The target is FliS, a bacterial chaperone for flagellar secretion. The site is mostly helical, with methionines and tyrosines lying among acidic and basic side chains.

Target sequence: MKKNPFQKYKNTSVESASREKLLLMMYEGAIKYVKKALLAIENQNIAERGMNVGYAYDVIMELNNTLNHEVGGEVAKNLEQLYLFMTTELIKANINADKEKLQSVLKILETLYDGWVQAIEKLKKEATAS

Starting nanobody: QVQLVESGGGLVQAGGSLRLSCAASRRLSSRYDTAWFRQAPGKEREFVAKIGRRRGYTTYGDSVKGRFTISRDNAEYLVYLQMDSLKPEDTAVYYCAAGMFYVGLEDPDDAEYWGQGTQVTVSS

This is the structural model for those sequences.
């Protein structure tokens, strides 16, 4: 049986749908802010870089603050470690205008986002087949 | 339920100034940013300015940068738009908007709450 770690955050139908949409919106926001920070590096715009890194940092910390460690167990712990790693990399990237660190953060965010999208689609498919 | 109420609109001559205010019917959480948008006759709603709740970052549309200043009075939970060096092209209905900080709030579709708008008319 194949485990999808994001399935542990499933909840009841109406509240789960609202929480799932909020979760995806936060990932989309973080991704957008990191992409804008990358563009700011290309444009040599220090103020725009700092603003977008700050917003990305805040979104990732909000994701971290919403983790349910009682339900999520080891998955929640692993996500916390990834979120804190990303916020550290964002700080370092902003100090040195480090494009590669921002790209690493972006890749992690996109990977997690895709995982959530697939898990949510699978849950919707299972609900309608019942 | 949150209502946003704009005030301070009116008629002013080119080169003049106006200060718009936005009040919320109840205190919004720190997750909400506040922005001003405007809509001129026959045009789409345009981003004007945004102020972040948590960090206080401000963002301006290109057409108003250097002339408009967005600010916040945390004690009275008010957001202001100071409009200086007004031009006839600034004539529009100005809308206060609020939305979650992770949506960006520079696109009208990002807004969760809207005010009813206040008319600003700049005569030549």
């Amino acid at each position: 049986m194949k485990k999808n770690p994001f399935q542990k955050y499933k909840n009841t139908s109406v509240e789960s749908a609202s929480r799932e949409k909020l979760l995806l919106m936060m990932y989309e926001g973080a991704i957008k802010y990191v992409k804008k920070a990358l563009l700011a590096i290309e444009n040599q715009n220090i103020a725009e870089r700092g603003m977008n890194v700050g917003y990305a940092y805040d979104v990732i910390m909000e994701l971290n603050n919403t983790l349910n460690h009682e339900v999520g167990g080891e998955v929640a712990k692993n996500l916390e470690q990834l979120y804190l790693f990303m916020t550290t990399e964002l700080i370092k990237a902003n100090i040195n205008a480090d494009k590669e660190k921002l790209q690493s953060v972006l890749k992690i965010l996109e990977t997690l986002y895709d995982g959530w999208v697939q898990a949510i689609e699978k849950l919707k498919k299972e609900a309608t087949a019942s | 339920q949150v209502q946003l109420v704009e005030s301070g609109g009116g008629l002013v001559q080119a080169g003049g100034s106006l200060r718009l205010s936005c009040a919320a019917s109840r205190r919004l959480s720190s997750r909400y940013d506040t922005a001003w948008f405007r809509q001129a006759p026959g045009k789409e709603r345009e981003f004007v300015a945004k102020i972040g709740r948590r960090r206080g970052y401000t963002t301006y549309g290109d057409s108003v940068k250097g002339r408009f200043t967005i600010s916040r009075d945390n004690a009275e939970y008010l957001v202001y738009l100071q409009m200086d060096s007004l031009k006839p092209e600034d004539t529009a209905v100005y809308y206060c908007a609020a939305g979650m900080f992770y949506v960006g709030l520079e696109d009208p579709d990002d807004a969760e709450y809207w005010g009813q708008g206040t008319q600003v008319t700049v005569s030549s």

Residues are numbered sequentially along each chain, not by an antibody scheme. All structures and binding effects here are computed rather than measured, and may be mistaken. Each design is compared with its parent, the best design so far.

## Design 1: Arg53Gly/Val103Gly

Binder Arg53 in CDR2 has no steady target partner, while the backbone of Val103 in CDR3 hydrogen-bonds to target Lys32. Is Arg53Gly/Val103Gly a gain-of-affinity change?

No, predicted affinity falls, and the parent stays. The backbone bond survives, but the binder shifts position. The glycines may loosen the loops, though neither can be blamed alone.

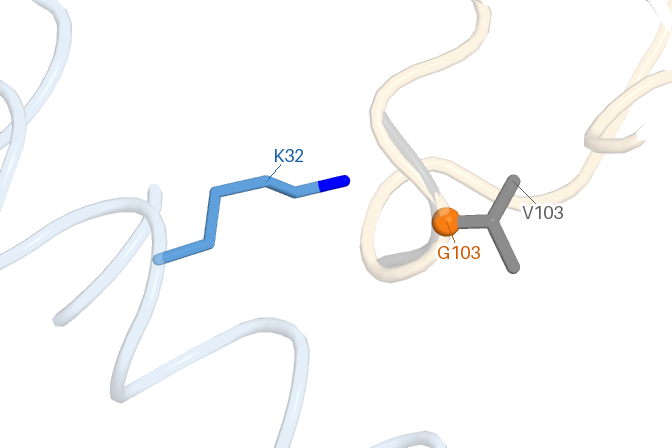
Val103Gly beside target Lys32, with the parent overlaid on the new pose; old side chains are gray, new ones orange and target residues blue. The close-ups each come from a single predicted structure, whose polar contacts are dashed; a bond that most other predictions lack is treated as absent in the text.

## Design 2: Tyr57Phe/Val103Gly

Binder Tyr57 in CDR2 rests against target Met51 and Tyr55, and binder Val103 bonds to target Lys32. In what direction, if any, would Tyr57Phe/Val103Gly move binding?

Downward, by prediction, so both edits are dropped. Phenylalanine keeps the same neighbours, while glycine only grazes Lys32. That fading contact or the missing hydroxyl could be responsible.

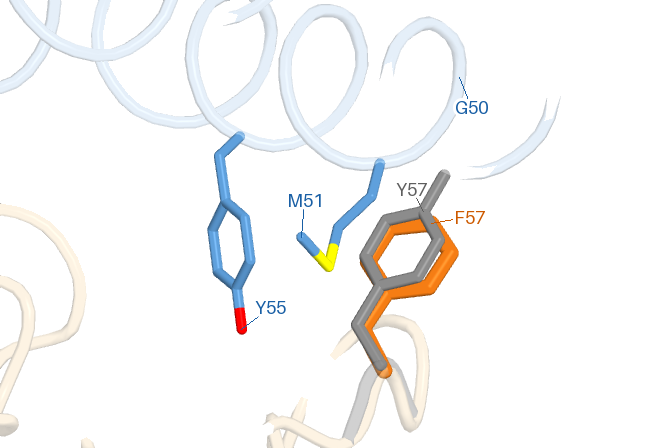
Tyr57Phe near target Gly50, Met51 and Tyr55, with the parent overlaid on the new pose.

## Design 3: Arg54His

Binder Arg54 in CDR2 forms a salt bridge with target Glu62. How would Arg54His affect affinity?

Predicted affinity decreases sharply, and arginine stays. Histidine merely brushes target Asp58, while binder Lys50 gains contact with target Tyr55 and binder Phe101 loses it. Shorter and mostly neutral, histidine probably cannot replace the charge pairing.

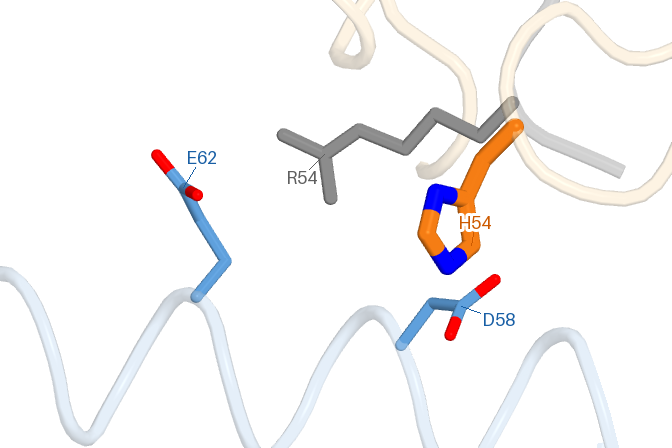
Arg54His with target Asp58 and Glu62.

## Design 4: Gly104Leu

Binder Gly104 in CDR3 makes a backbone hydrogen bond to target Tyr33. True or false: would Gly104Leu favor binding?

True, as modelled, and this becomes the parent. Leucine lies against target Lys32, Tyr33 and Lys36, and binder Phe101 reaches target Glu62. Covering the ring and the lysines' hydrocarbon stems apparently outweighs losing the backbone bonds from binder positions 103 and 104.

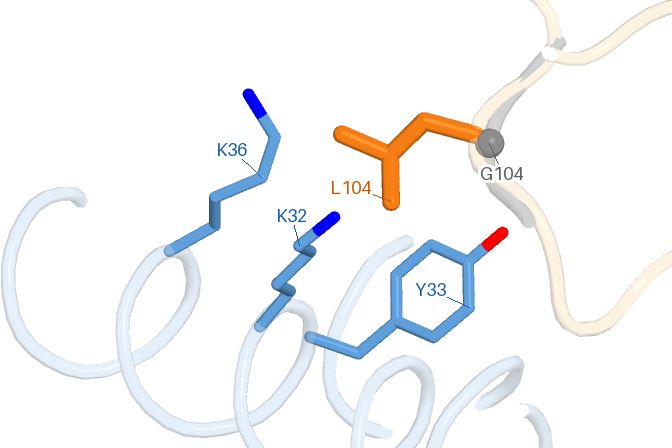
Gly104Leu among target Lys32, Tyr33 and Lys36, with the old binder overlaid on the new pose.

## Design 5: Phe101His

Binder Phe101 in CDR3 contacts target Tyr55, Asp58, Val59 and Glu62, and its backbone bonds to target Tyr33. Does Phe101His gain affinity?

No, it greatly reduces predicted affinity and is discarded. Only the Glu62 contact disappears, which hardly explains so large a drop. A polar ring may be costly to bury here.

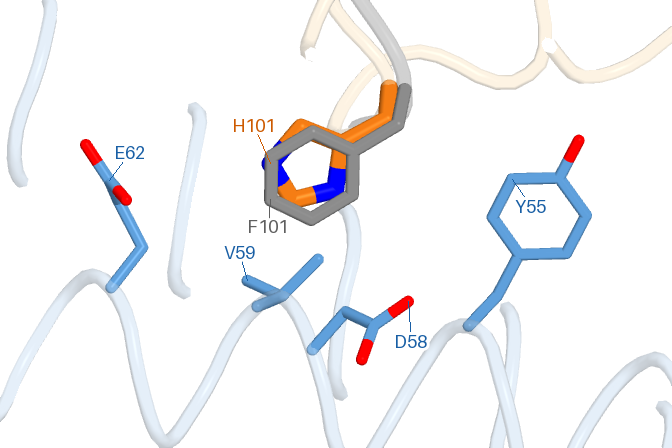
Phe101His with target Tyr55, Asp58, Val59 and Glu62.

## Design 6: Tyr102Gln

Binder Tyr102 in CDR3 nestles against target Met25, Met26 and Val59. Which way, if any, would Tyr102Gln move binding?

Steeply downward in the prediction, so the parent stands. The variant cannot be placed reliably, leaving its contacts unknown. Glutamine plausibly suits this greasy patch less than an aromatic ring does.

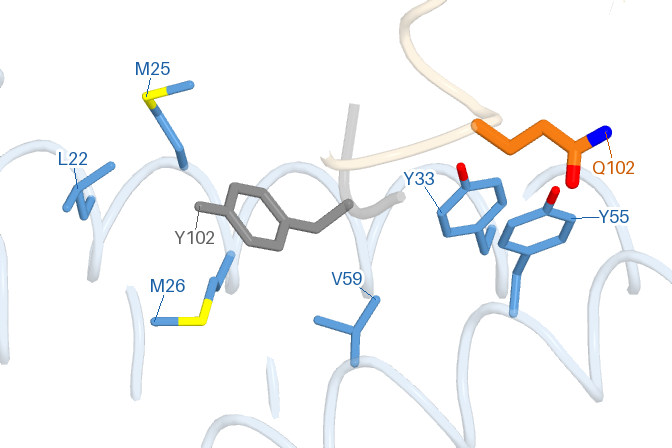
Tyr102Gln overlaid on the parent's pose, near target Leu22, Met25, Met26 and Val59.

## Design 7: Asp33Tyr

Binder Asp33 in CDR1 hydrogen-bonds to target Tyr55 and sits against it. What does Asp33Tyr do to affinity?

Computed affinity decreases greatly, and aspartate stays. No trustworthy arrangement of the complex emerges. A bulky ring may not fit where the short acid does.

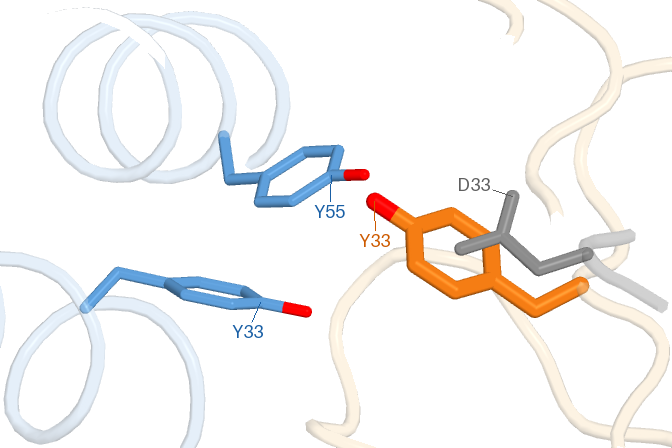
Binder edit Asp33Tyr beside the target's Tyr33 and Tyr55.

## Design 8: Arg31Tyr/Arg55His

Binder Arg31 in CDR1 forms a salt bridge with target Glu62. Binder Arg55 in CDR2 does so with target Asp58 while lying over target Gly54. Is it true that Arg31Tyr/Arg55His would favor binding?

False; the pair is predicted to disfavor it and is dropped. Tyrosine hydrogen-bonds to Glu62 and histidine to Asp58, while binder Phe101 loses Glu62. Neutral partners probably serve these acids less well, though the edits' shares are unknown.

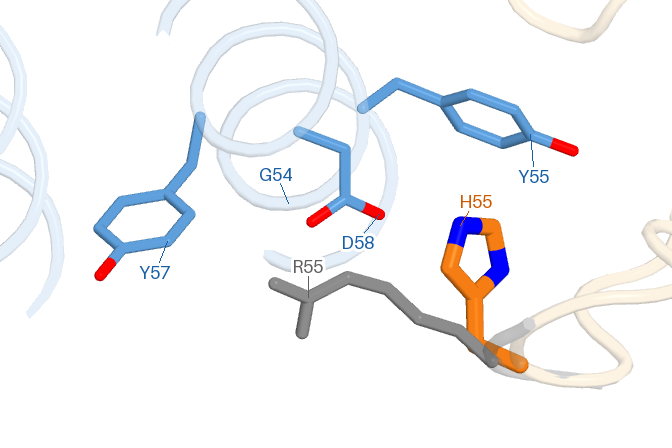
Arg55His with target Gly54, Tyr55, Tyr57 and Asp58.

## Design 9: Arg55His/Leu104Lys

Binder Arg55 pairs with target Asp58, and binder Leu104 covers target Lys32, Tyr33 and Lys36. Would Arg55His/Leu104Lys improve affinity?

No, predicted affinity drops steeply, and the parent remains. The modelled complex is too uncertain to read. A lysine among lysines may be repelled, and histidine likely forfeits the salt bridge, but neither effect is isolated.

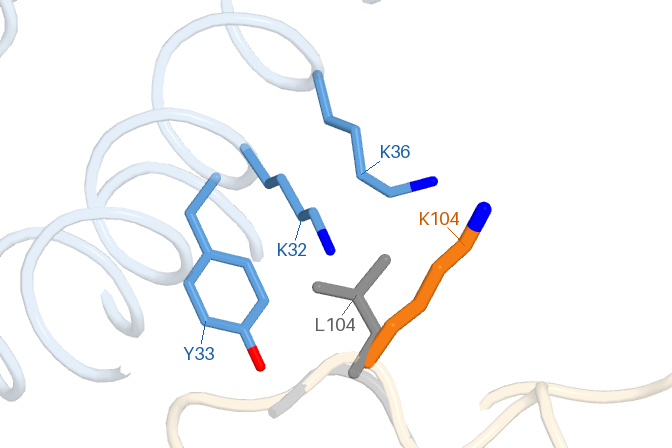
Leu104Lys overlaid on the parent's pose, beside target Lys32, Tyr33 and Lys36.

## Design 10: Val103Leu/Leu104Gly

Binder Val103 now just skims target Met25 and Tyr33, while Leu104 next to it meets target Lys32, Tyr33 and Lys36. In what direction would Val103Leu/Leu104Gly move binding?

Downward, as computed, so neither edit is kept. The new leucine reaches Met25 and the earlier backbone bonds return, but the binder shifts and its Phe101 leaves target Glu62. Given Design 4, removing the side chain at 104 is the likelier cost.

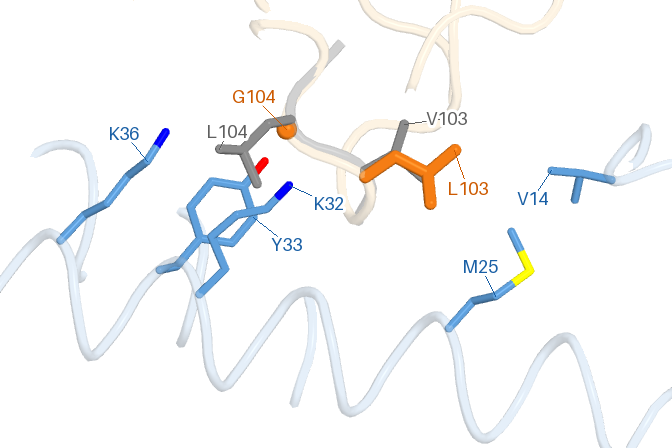
Val103Leu/Leu104Gly with target Val14, Met25, Lys32, Tyr33 and Lys36.

## Design 11: Asp33Glu

Binder Asp33 touches and hydrogen-bonds to target Tyr55. What effect would Asp33Glu have on affinity?

Modelled affinity decreases, and aspartate is retained. Glutamate makes the same contacts, so they do not explain the result. Its extra length may add strain.

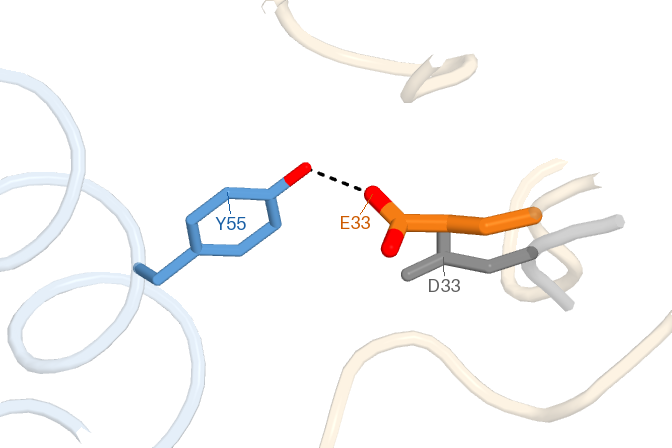
Asp33Glu beside target Tyr55.

## Design 12: Arg55Thr

Binder Arg55 stretches across target Gly54 to its salt bridge with Asp58. True or false: would Arg55Thr favor binding relative to the parent?

False; it is expected to weaken binding and is set aside. Threonine touches and hydrogen-bonds to target Tyr55, while binder Arg54 picks up a bridge to Asp58. This apparently fails to make up for the lost reach and charge.

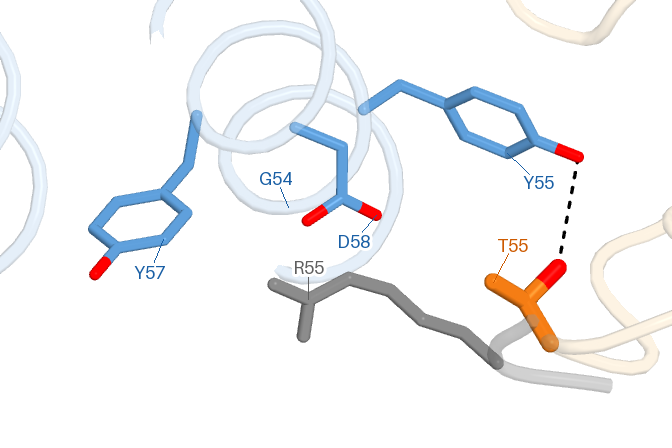
Arg55Thr with target Gly54, Tyr55, Tyr57 and Asp58.

## Design 13: Tyr102Trp

Binder Tyr102 sits on target Met25, Met26 and Val59. Is Tyr102Trp a gain-of-affinity edit?

Yes, predicted affinity improves, making this the parent. Tryptophan keeps those contacts and adds target Leu22 and Glu62. Its broader ring probably fills the largely nonpolar patch more completely.

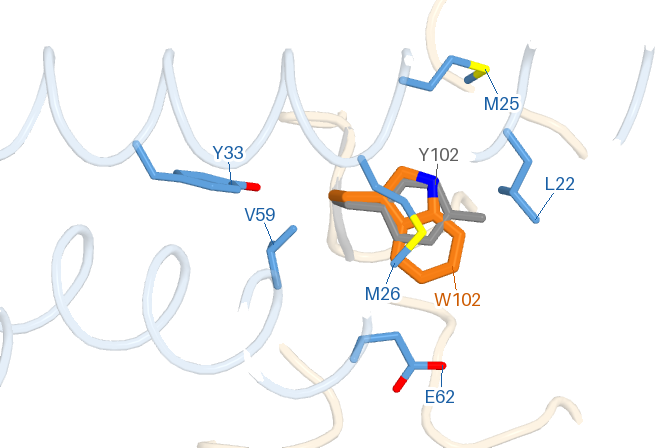
Tyr102Trp among target Leu22, Met25, Met26, Val59 and Glu62.

## Design 14: Val103Met/Glu106Asp

In the binder's CDR3, Glu106 has no lasting partner, and Val103 lightly brushes target Met25 and Tyr33. Which way would Val103Met/Glu106Asp move binding?

Upward, by prediction, and both edits carry forward. Methionine settles against Met25, and aspartate just reaches target Lys36. Better nonpolar contact, weak charge attraction or both could contribute.

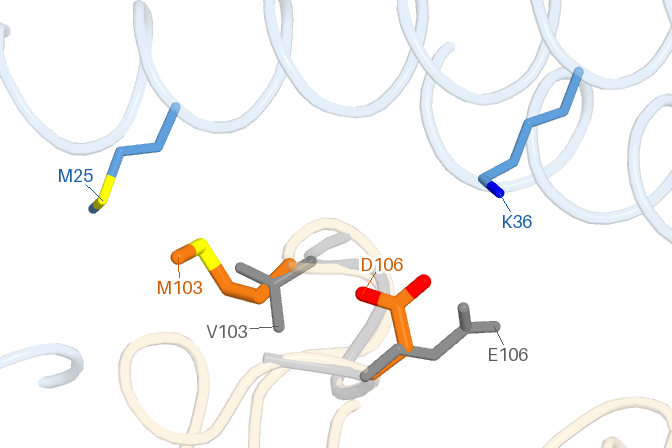
Val103Met/Glu106Asp near target Met25 and Lys36, with the old binder overlaid on the new pose.

## Design 15: Gly52Leu

Binder Gly52 in CDR2 makes only glancing contact with target Tyr55. How would Gly52Leu affect affinity?

Predicted affinity decreases sharply, so glycine stays. Leucine presses on target Met51 and Tyr55, but the binder moves, and its Leu104 loses a backbone bond to target Tyr33 that is present in the parent. The added bulk may lever the interface out of position.

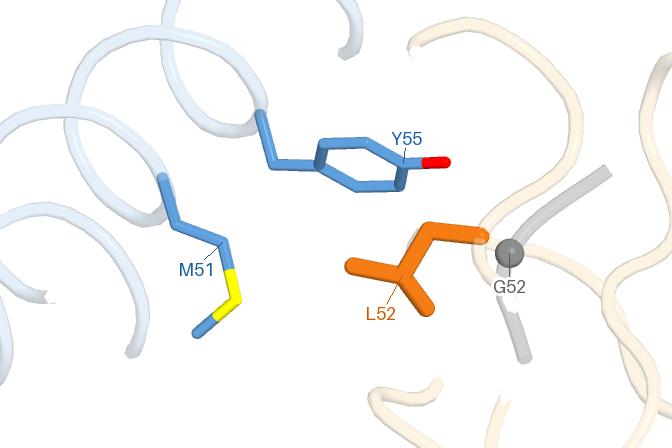
Gly52Leu beside target Met51 and Tyr55.

## What the target wants

Design 14 is the best overall. It carries Tyr102Trp/Val103Met/Gly104Leu/Glu106Asp and is predicted to bind far better than the starting nanobody.

Final sequence: QVQLVESGGGLVQAGGSLRLSCAASRRLSSRYDTAWFRQAPGKEREFVAKIGRRRGYTTYGDSVKGRFTISRDNAEYLVYLQMDSLKPEDTAVYYCAAGMFWMLLDDPDDAEYWGQGTQVTVSS

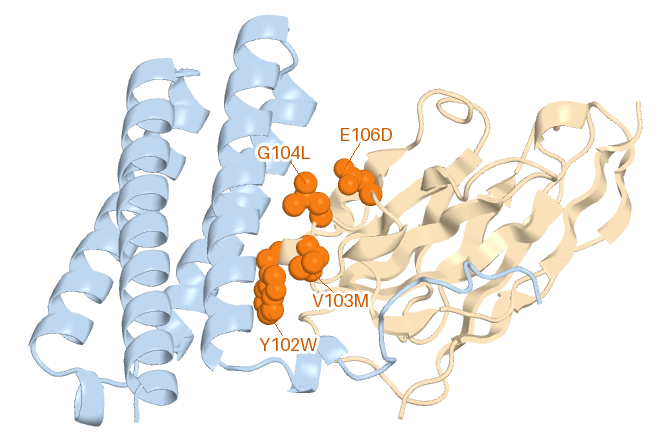
The final complex, with the target pale blue, the binder pale orange and side chains that differ from the start as orange spheres.

The predictions favor large nonpolar side chains along the binder's CDR3: Phe101 against target Tyr55 and Val59, Trp102 on target Leu22, Met25, Met26 and Val59, and Leu104 across target Lys32, Tyr33 and Lys36. Binder Met103 and Asp106 are supported only as a pair.

Around this core, they favor arginines at binder positions 54 and 55, and possibly 31, facing target Asp58 and Glu62. Near target Tyr55, they prefer small binder residues, with aspartate at 33 and glycine at 52. They argue against bulk at those positions, polar replacements at 101 and 102, and trading the salt bridges for neutral hydrogen bonds.